# A Helical Minibinder Against a STAS-like Domain

## The target and its site

The target is a STAS-like domain-containing protein from Alphaproteobacteria, and the sequence shown may be one domain of a larger protein. STAS domains are best known from sulfate transporters and from bacterial anti-sigma factor antagonists. Every verdict on binding here comes from a computed estimate of the interface, and the structures are modelled too; nothing is measured.

Target sequence: MGKPVVVNVADKFGRFAAGRYRSDGPSSGQEFREEIAEPALAGGADVVLNMDGMLAFPASFLDEAFGGLVREAIRQGEDAQALIARITIVSSEDPFVAEMARRCMMQAMKNYRP

Starting binder, 66 residues: MSFSEFLRKLREYVDFVLENINSPDALLDAIAVVAMAYLRDPSFEELAREAIRRLREKYERVKAAQ

This is the structural model for those sequences.
């Protein structure tokens, strides 16, 4: 299908990333996954998530935001590896963020059993 | 990103967490964020120590309330 869906996360979600679940407070990885990432992926297009402009990326946020995407795909019987291949993470301000996010997805694919 | 811009962002992040986040695990993650930033650039040691002290104190309060 051609052009990817591009999301500028700091604009669409906000500049803060904190916590794993909505119950932890605002700007959680669960909120990001449910309100930003999953809707962007729903149409079947490839997705580019531009993380530049965000202030910080706690491990719990990344695990729920990105690991959670993979876990949800597995729960739905979807191909996790194909899902991961659709996602590009842009983090030019801190390339380690993209590496960590990818690690979260790979760990979820490797370890998650519904 | 300039050093002064990095410090401003880190300060804003810590303030956001202290004002909005009550999960013990999320508070520990914030401490880790500050610690990793300090290890990467020790020139802001005073800010890092103060941030960690404030975050640890909130962690203890939240744990005690559970």
């Amino acid at each position: 299908m051609g052009k990817p869906v591009v999301v500028n996360v700091a604009d669409k979600f906000g500049r803060f990333a904190a916590g794993r679940y909505r119950s932890d407070g605002p700007s959680s990885g669960q909120e990001f996954r449910e309100e930003i990432a999953e809707p962007a992926l729903a149409g079947g297009a490839d997705v580019v998530l531009n993380m530049d402009g965000m202030l910080a990326f706690p491990a719990s946020f990344l695990d729920e935001a990105f690991g959670g995407l993979v876990r949800e795909a597995i729960r739905q019987g979807e191909d996790a590896q194909a899902l991961i291949a659709r996602i590009t993470i842009v983090s030019s301000e801190d390339p380690f963020v993209a590496e960590m996010a990818r690690r979260c997805m790979m760990q979820a694919m490797k370890n998650y059993r519904p | 990103m300039s050093f002064s811009e990095f410090l401003r962002k880190l300060r804003e992040y810590v303030d956001f967490v202290l004002e909005n986040i009550n999960s013990p695990d999320a508070l520990l993650d914030a401490i880790a964020v500050v610690a990793m930033a300090y290890l990467r650039d020790p020139s802001f040691e005073e800010l890092a120590r103060e941030a960690i002290r404030r975050l640890r104190e909130k962690y203890e309060r939240v744990k005690a309330a559970q």

The site on the target is built mostly from loops. One stretch runs from R15 to G19, a second covers G25, P26 and S27, and a third runs from M54 to P58. Helical residues D24, A59, S60, F61, F96 and M100 complete it, with E93 in a nearby loop. Much of this surface is nonpolar, but R15, D24 and E93 add charge around it.

The binder meets the site with two helices and the loop between them. In the starting model, helix 1 places K9 against target L55 and E93, E12 in a salt bridge with R15, Y13 on A56 and P58, and F16 on F16, A18 and S27 of the target. In the connecting loop, I21 touches A18 and S23 hydrogen-bonds to D24. Helix 2 contributes D29, which hydrogen-bonds to S60 and its backbone, V33 on P58, and R40 in a salt bridge with D94. This design is the first baseline.

## Helix 1, the connecting loop and the A56–P58 patch

Round 1 combines two mutations, Y to L at position 13 and D to N at position 29. The pair is likely a setback, with weaker binding predicted, so the baseline stays. Y13 covers target A56 and P58 from helix 1, while D29 hydrogen-bonds to S60 from helix 2. The variant has no reliably modelled pose, so its new contacts cannot be read. Losing an aromatic ring and a negative charge together may be the cause, but the round cannot separate them.

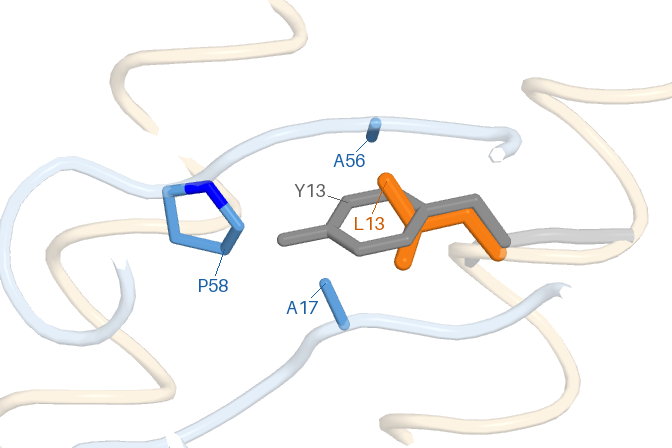
Close-up of Y to L at position 13, laid onto the earlier design's pose, with the old side chain in gray, the new one in orange and target residues A17, A56 and P58 in blue. These views use one predicted model apiece and draw its polar contacts as dashes; the text follows the consensus of the predictions, so the two can differ.

Round 2 makes three mutations: K to R at position 9, E to R at position 12 and I to T at position 21. Honestly, this triple mutant looks like a step backward in the prediction, and the baseline is kept. K9 pairs with target E93, E12 pairs with R15, and I21 rests on A18. No dependable pose emerges for the variant. One plausible reason is that R12 would bring positive charge towards R15, where E12 had offered the opposite charge.

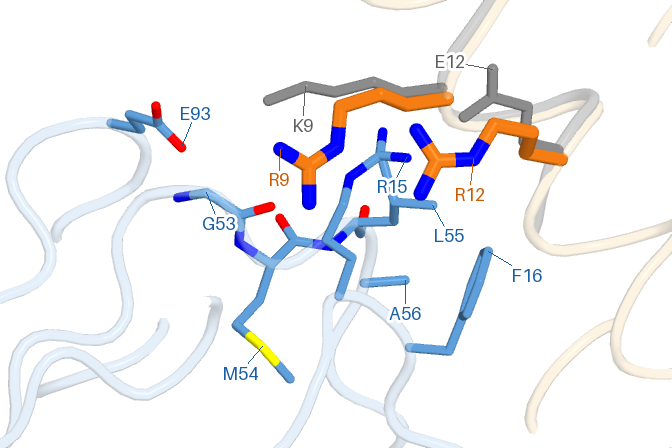
Close-up of K to R at position 9 and E to R at position 12, laid onto the earlier design's pose, with target residues R15, F16, G53, M54, L55, A56 and E93.

Round 3 changes I to V at position 21, A to R at position 26 and V to I at position 33. Together they leave a binder that is predicted to be weaker, and the baseline does not move. I21 sits on A18, A26 comes only marginally close to G19 from helix 2, and V33 lies on P58. The model does not settle on a trustworthy arrangement. The bulk and charge of R26 may be hard to fit, though the other two changes could also contribute.

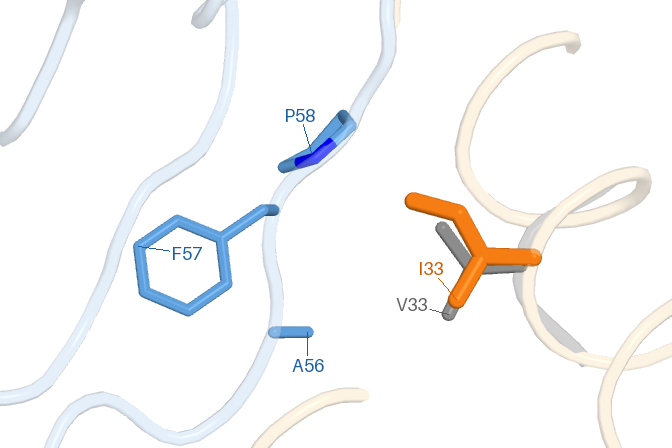
Close-up of V to I at position 33, laid onto the earlier design's pose, with target residues A56, F57 and P58.

Round 4 brings Y to K at position 13, S to H at position 23 and R to N at position 40. Once this variant is considered, binding to the target is expected to decrease relative to the running best, which is retained. Before the change, Y13 covers A56 and P58, S23 hydrogen-bonds to D24, and R40 pairs with D94. The variant's pose is too uncertain to give new contacts. A charged lysine is probably a poor replacement for an aromatic ring on the nonpolar A56–P58 patch, although all three contacts are disturbed at once.

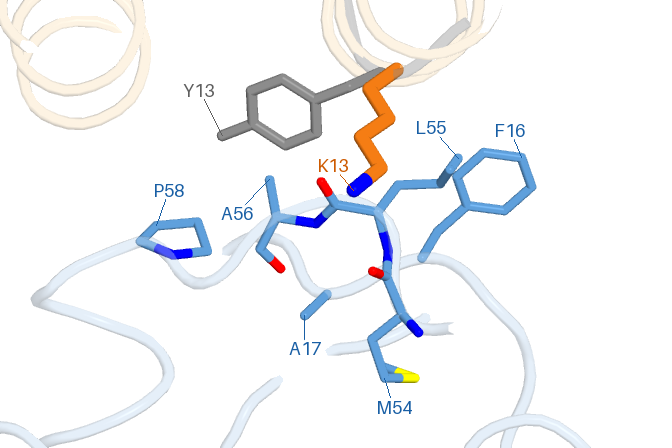
Close-up of Y to K at position 13, laid onto the earlier design's pose, with target residues F16, A17, M54, L55, A56 and P58.

## The outer part of helix 2 and the central aromatics

Round 5 makes one mutation, A to E at position 32. Its consequence for complex formation with the target is a predicted gain, and the variant becomes the baseline. Position 32 is on helix 2 and has no steady target contact with either residue. Elsewhere, I21 now also touches P26. That small difference does not clearly explain the result.

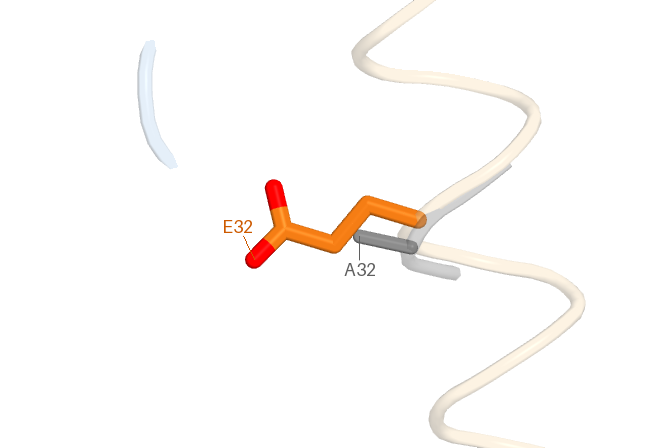
Close-up of A to E at position 32, where no target residue is close enough to be drawn.

Round 6 pairs F to Y at position 16 with V to F at position 33. The double mutant is likely an improvement by prediction, and it is carried forward. On helix 1, F16 had touched target F16, P26 and S27; Y16 keeps the contact with F16 and hydrogen-bonds to S27. On helix 2, the contact at position 33 widens from P58 alone to A56, F57 and P58. The larger ring of F33 and the added polar group of Y16 both suit their surroundings, but the gain belongs to the pair.

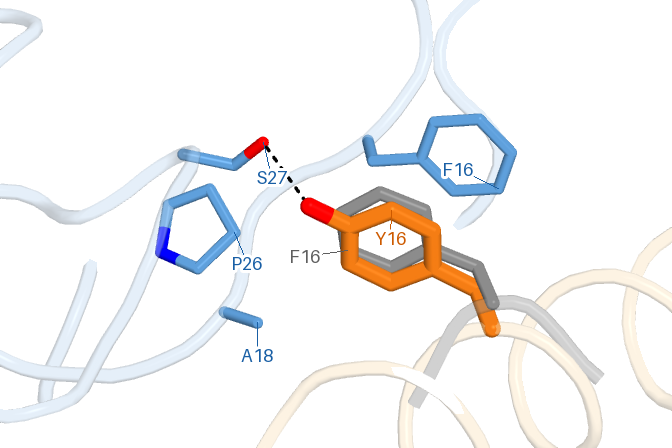
Close-up of F to Y at position 16, with target residues F16, A18, P26 and S27.

Round 7 changes L to A at position 39. Honestly, this mutant looks like an improvement in the prediction, and it replaces the baseline. Position 39 is on helix 2 and makes no steady target contact before or after. D29 even loses its hydrogen bond to the backbone of S60 and its packing there, so the contacts do not explain the gain.

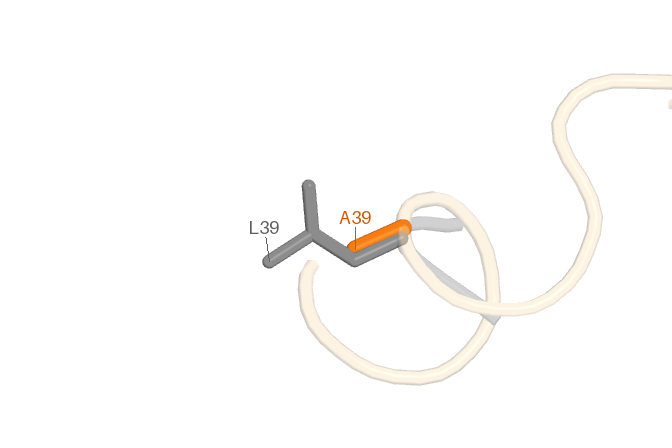
Close-up of L to A at position 39, where no target residue is close enough to be drawn.

Round 8 joins three helix 1 mutations: F to R at position 6, E to I at position 12 and Y to W at position 13. Together they leave a much stronger binder by prediction, and this variant is the new baseline. R6, like F6, has no steady target contact. I12 gives up the salt bridge with R15 but packs against F16 and L55. W13 touches L55, A56 and P58 and hydrogen-bonds to the backbone of A17, where Y13 had reached only A56. The contacts of D29 with S60 return, while R40 loses D94. Greater nonpolar contact is a likely reason, with credit shared across the set.

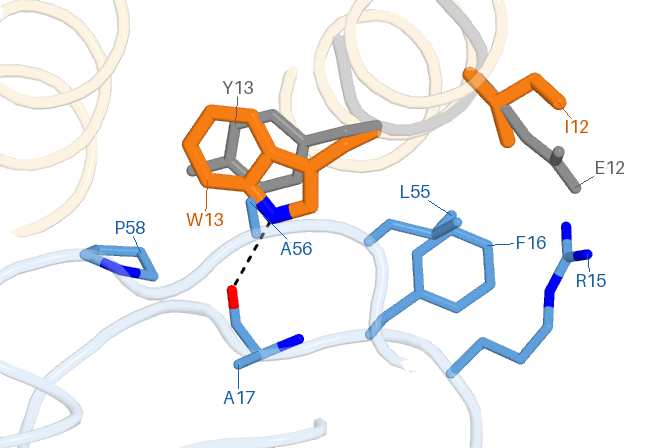
Close-up of Y to W at position 13 and E to I at position 12, with target residues R15, F16, A17, L55, A56 and P58.

## The D24 corner and the rim near E93

Round 9 introduces A to D at position 26, F to I at position 33 and M to A at position 36. Once this variant is considered, binding is expected to decrease sharply relative to the running best, which stays in place. D26 gains a hydrogen bond to S60 but lies close to D24, a residue of like charge. I33 keeps only P58 of the three residues that F33 touches, and position 36 has no steady contact either way. Charge repulsion and the lost ring are both plausible causes, and the round does not separate them.

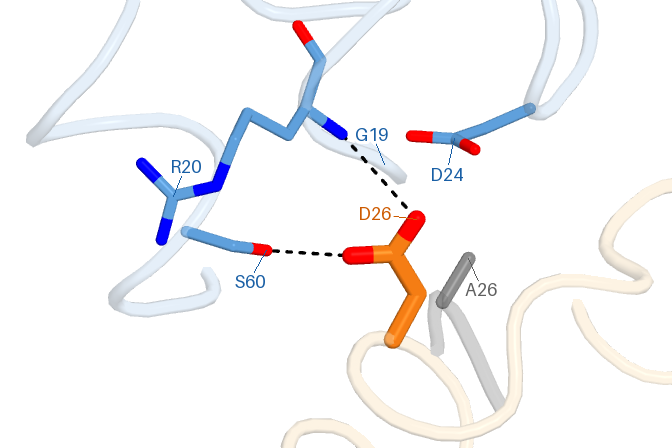
Close-up of A to D at position 26, with target residues G19, R20, D24 and S60.

Round 10 tests K to R at position 9 alone. Its predicted consequence for complex formation is no real difference, and the baseline is kept. K9, on helix 1, packs on L55, pairs with E93 and hydrogen-bonds to the backbone of M54. R9 keeps the first two contacts and loses the third. Both side chains are positively charged, which probably explains why E93 accepts either.

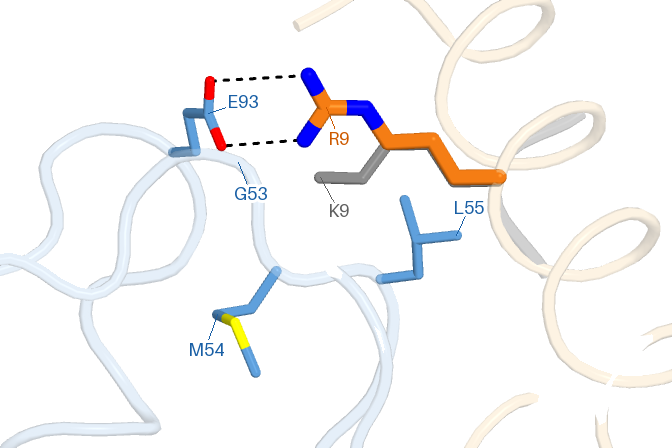
Close-up of K to R at position 9, with target residues G53, M54, L55 and E93.

## Position 16, the S60 contact and the A18 edge

Round 11 replaces Y with Q at position 16. The mutation is likely a severe setback by prediction, so the baseline holds. Y16 packs on target F16 and hydrogen-bonds to S27. With Q16 the pose is no longer dependable. Glutamine is polar but has no aromatic ring to set against F16, which may be the main deficit.

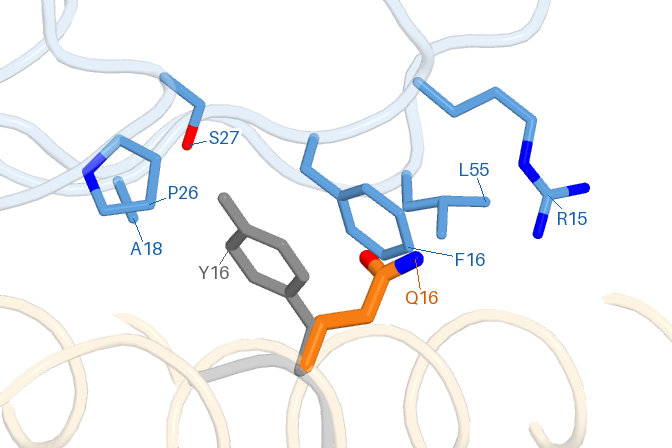
Close-up of Y to Q at position 16, laid onto the earlier design's pose, with target residues R15, F16, A18, P26, S27 and L55.

Round 12 pairs S to E at position 4 with D to I at position 29. Honestly, the double mutant looks like a large step backward in the prediction, and the baseline remains. S4, on helix 1, has no steady target contact. D29 packs on P58 and S60 and hydrogen-bonds to S60 and its backbone. Isoleucine's side chain cannot form those hydrogen bonds, a probable cause of the loss, though S4E is not tested separately.

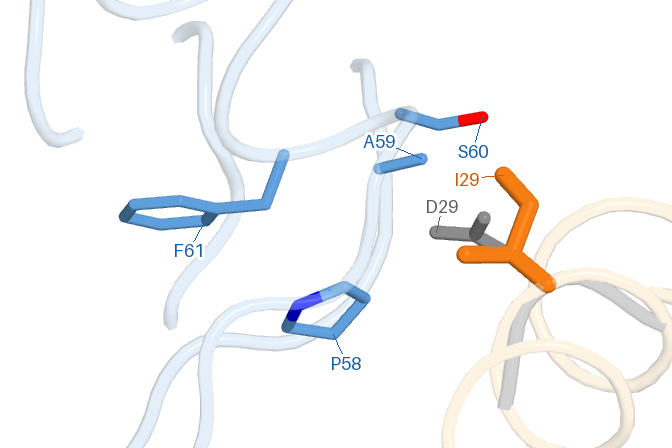
Close-up of D to I at position 29, laid onto the earlier design's pose, with target residues P58, A59, S60 and F61.

Round 13 puts K in place of Y at position 16. The change leaves a far weaker binder by prediction, and the baseline is unchanged. The ring against F16 and the hydrogen bond to S27 are what the original residue provides, and no clear pose replaces them. As with glutamine, the missing aromatic ring is a reasonable explanation.

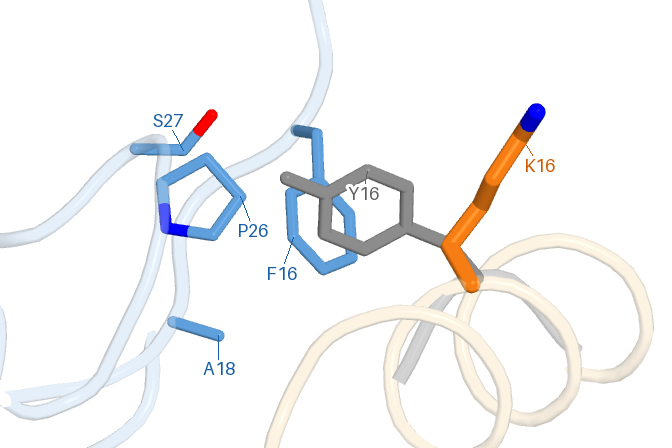
Close-up of Y to K at position 16, with target residues F16, A18, P26 and S27.

Round 14 changes V to I at position 17. Once this variant is considered, binding is expected to stay level with the running best, which is retained. V17, on helix 1, only grazes A18, whereas I17 makes a fuller contact with it. R40 also regains its salt bridge with D94. Neither gain appears to matter much to the prediction.

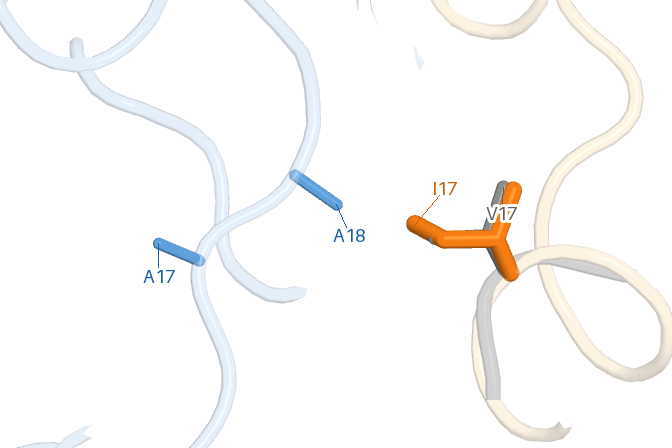
Close-up of V to I at position 17, with target residues A17 and A18.

Round 15 changes V to A at the same position. The consequence for complex formation is a predicted loss, and the baseline stays. A17 no longer reaches A18 steadily, and D29 loses its packing on P58 and its hydrogen bond to the backbone of S60. The smaller side chain may leave this edge underfilled.

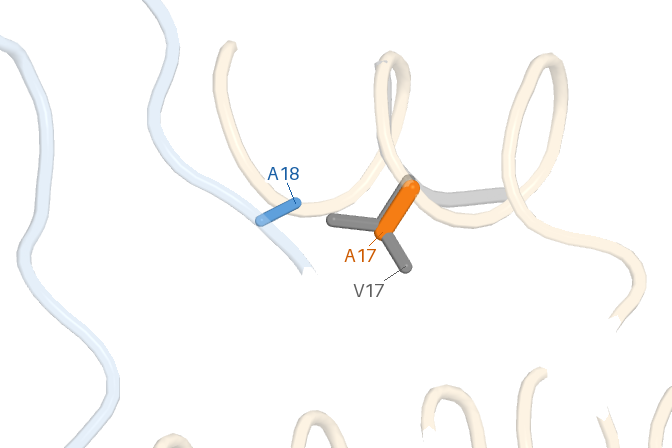
Close-up of V to A at position 17, with target residue A18.

## Returning to the nonpolar core

Round 16 combines I to K at position 12, I to A at position 21 and F to L at position 33. The triple mutant is likely a major setback by prediction, so the baseline does not change. I12 packs on F16 and L55, I21 on A18, and F33 on A56, F57 and P58. The variant gives no dependable pose. It places a charge in a nonpolar contact and trims two others, so the loss cannot be assigned to one mutation.

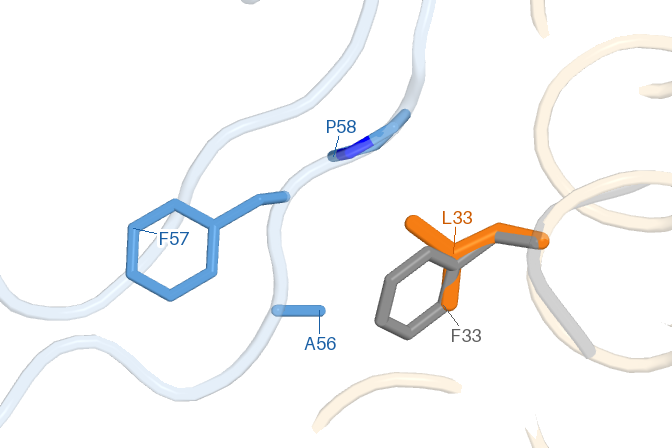
Close-up of F to L at position 33, laid onto the earlier design's pose, with target residues A56, F57 and P58.

Round 17 replaces Y with E at position 16. Honestly, this mutant looks like a large step backward in the prediction, and the baseline is kept. The modelled binder shifts, and E16 makes no steady target contact. I12 loses F16, and D29 loses P58 and the backbone of S60. A charged side chain without a ring is probably a poor partner for F16.

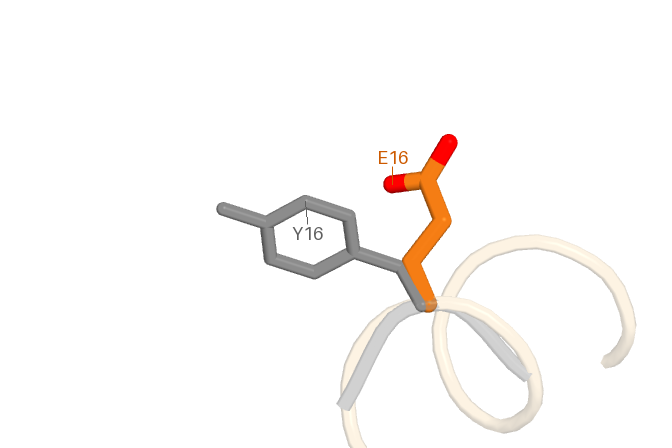
Close-up of Y to E at position 16, with the old binder laid onto the new pose and no target residue close enough to be drawn.

Round 18 changes W to V at position 13. The mutation leaves a far weaker binder by prediction, and the baseline stands. W13 packs on L55, A56 and P58 and hydrogen-bonds to the backbone of A17. V13 yields no reliable pose. Valine is smaller and has no side-chain hydrogen-bonding group, which plausibly accounts for the drop.

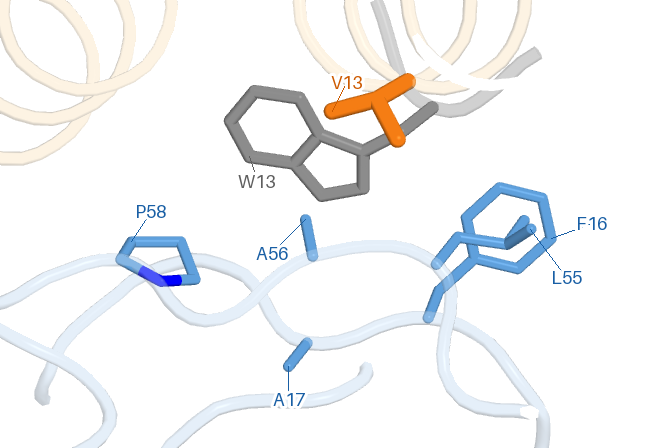
Close-up of W to V at position 13, with target residues F16, A17, L55, A56 and P58.

## What this target wants from a binder

The overall best is the variant from round 8, predicted to bind far better than the start. It carries F6R, E12I, Y13W, F16Y, A32E, V33F and L39A.

Final binder: MSFSERLRKLRIWVDYVLENINSPDALLDAIEFVAMAYARDPSFEELAREAIRRLREKYERVKAAQ

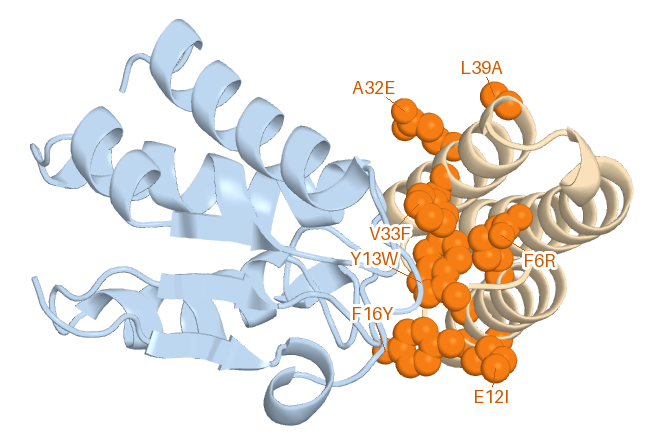
The whole final complex, with the target in pale blue, the binder in pale orange and the side chains that differ from the start as orange spheres.

The predictions favor a nonpolar, aromatic core. Position 16 gives the clearest lesson: Q, K and E each fail alone in place of Y, so an aromatic ring facing target F16 looks essential. Phenylalanine serves in the start, and its replacement by tyrosine is tested only alongside V33F. At position 13, tryptophan is strongly preferred to valine over L55, A56 and P58, while leucine and lysine appear only in losing combinations. Position 33 seems to want phenylalanine over A56, F57 and P58, and position 12 a nonpolar residue near F16 and L55, but both lessons rest on combined mutations.

Around that core, the chemistry is more specific. Position 9 should carry a positive charge for E93, and lysine or arginine will do. Position 29 probably needs aspartate for S60, though N and I are tested only with other changes. Position 17 tolerates valine or isoleucine but not alanine. Near D24, extra negative charge at position 26 is best avoided, and the small alanine there is the safer choice. The salt bridge from R40 to D94 seems dispensable, since the best design lacks it. Finally, A32E and L39A each help alone without touching the target, a reminder that contacts do not explain every predicted gain.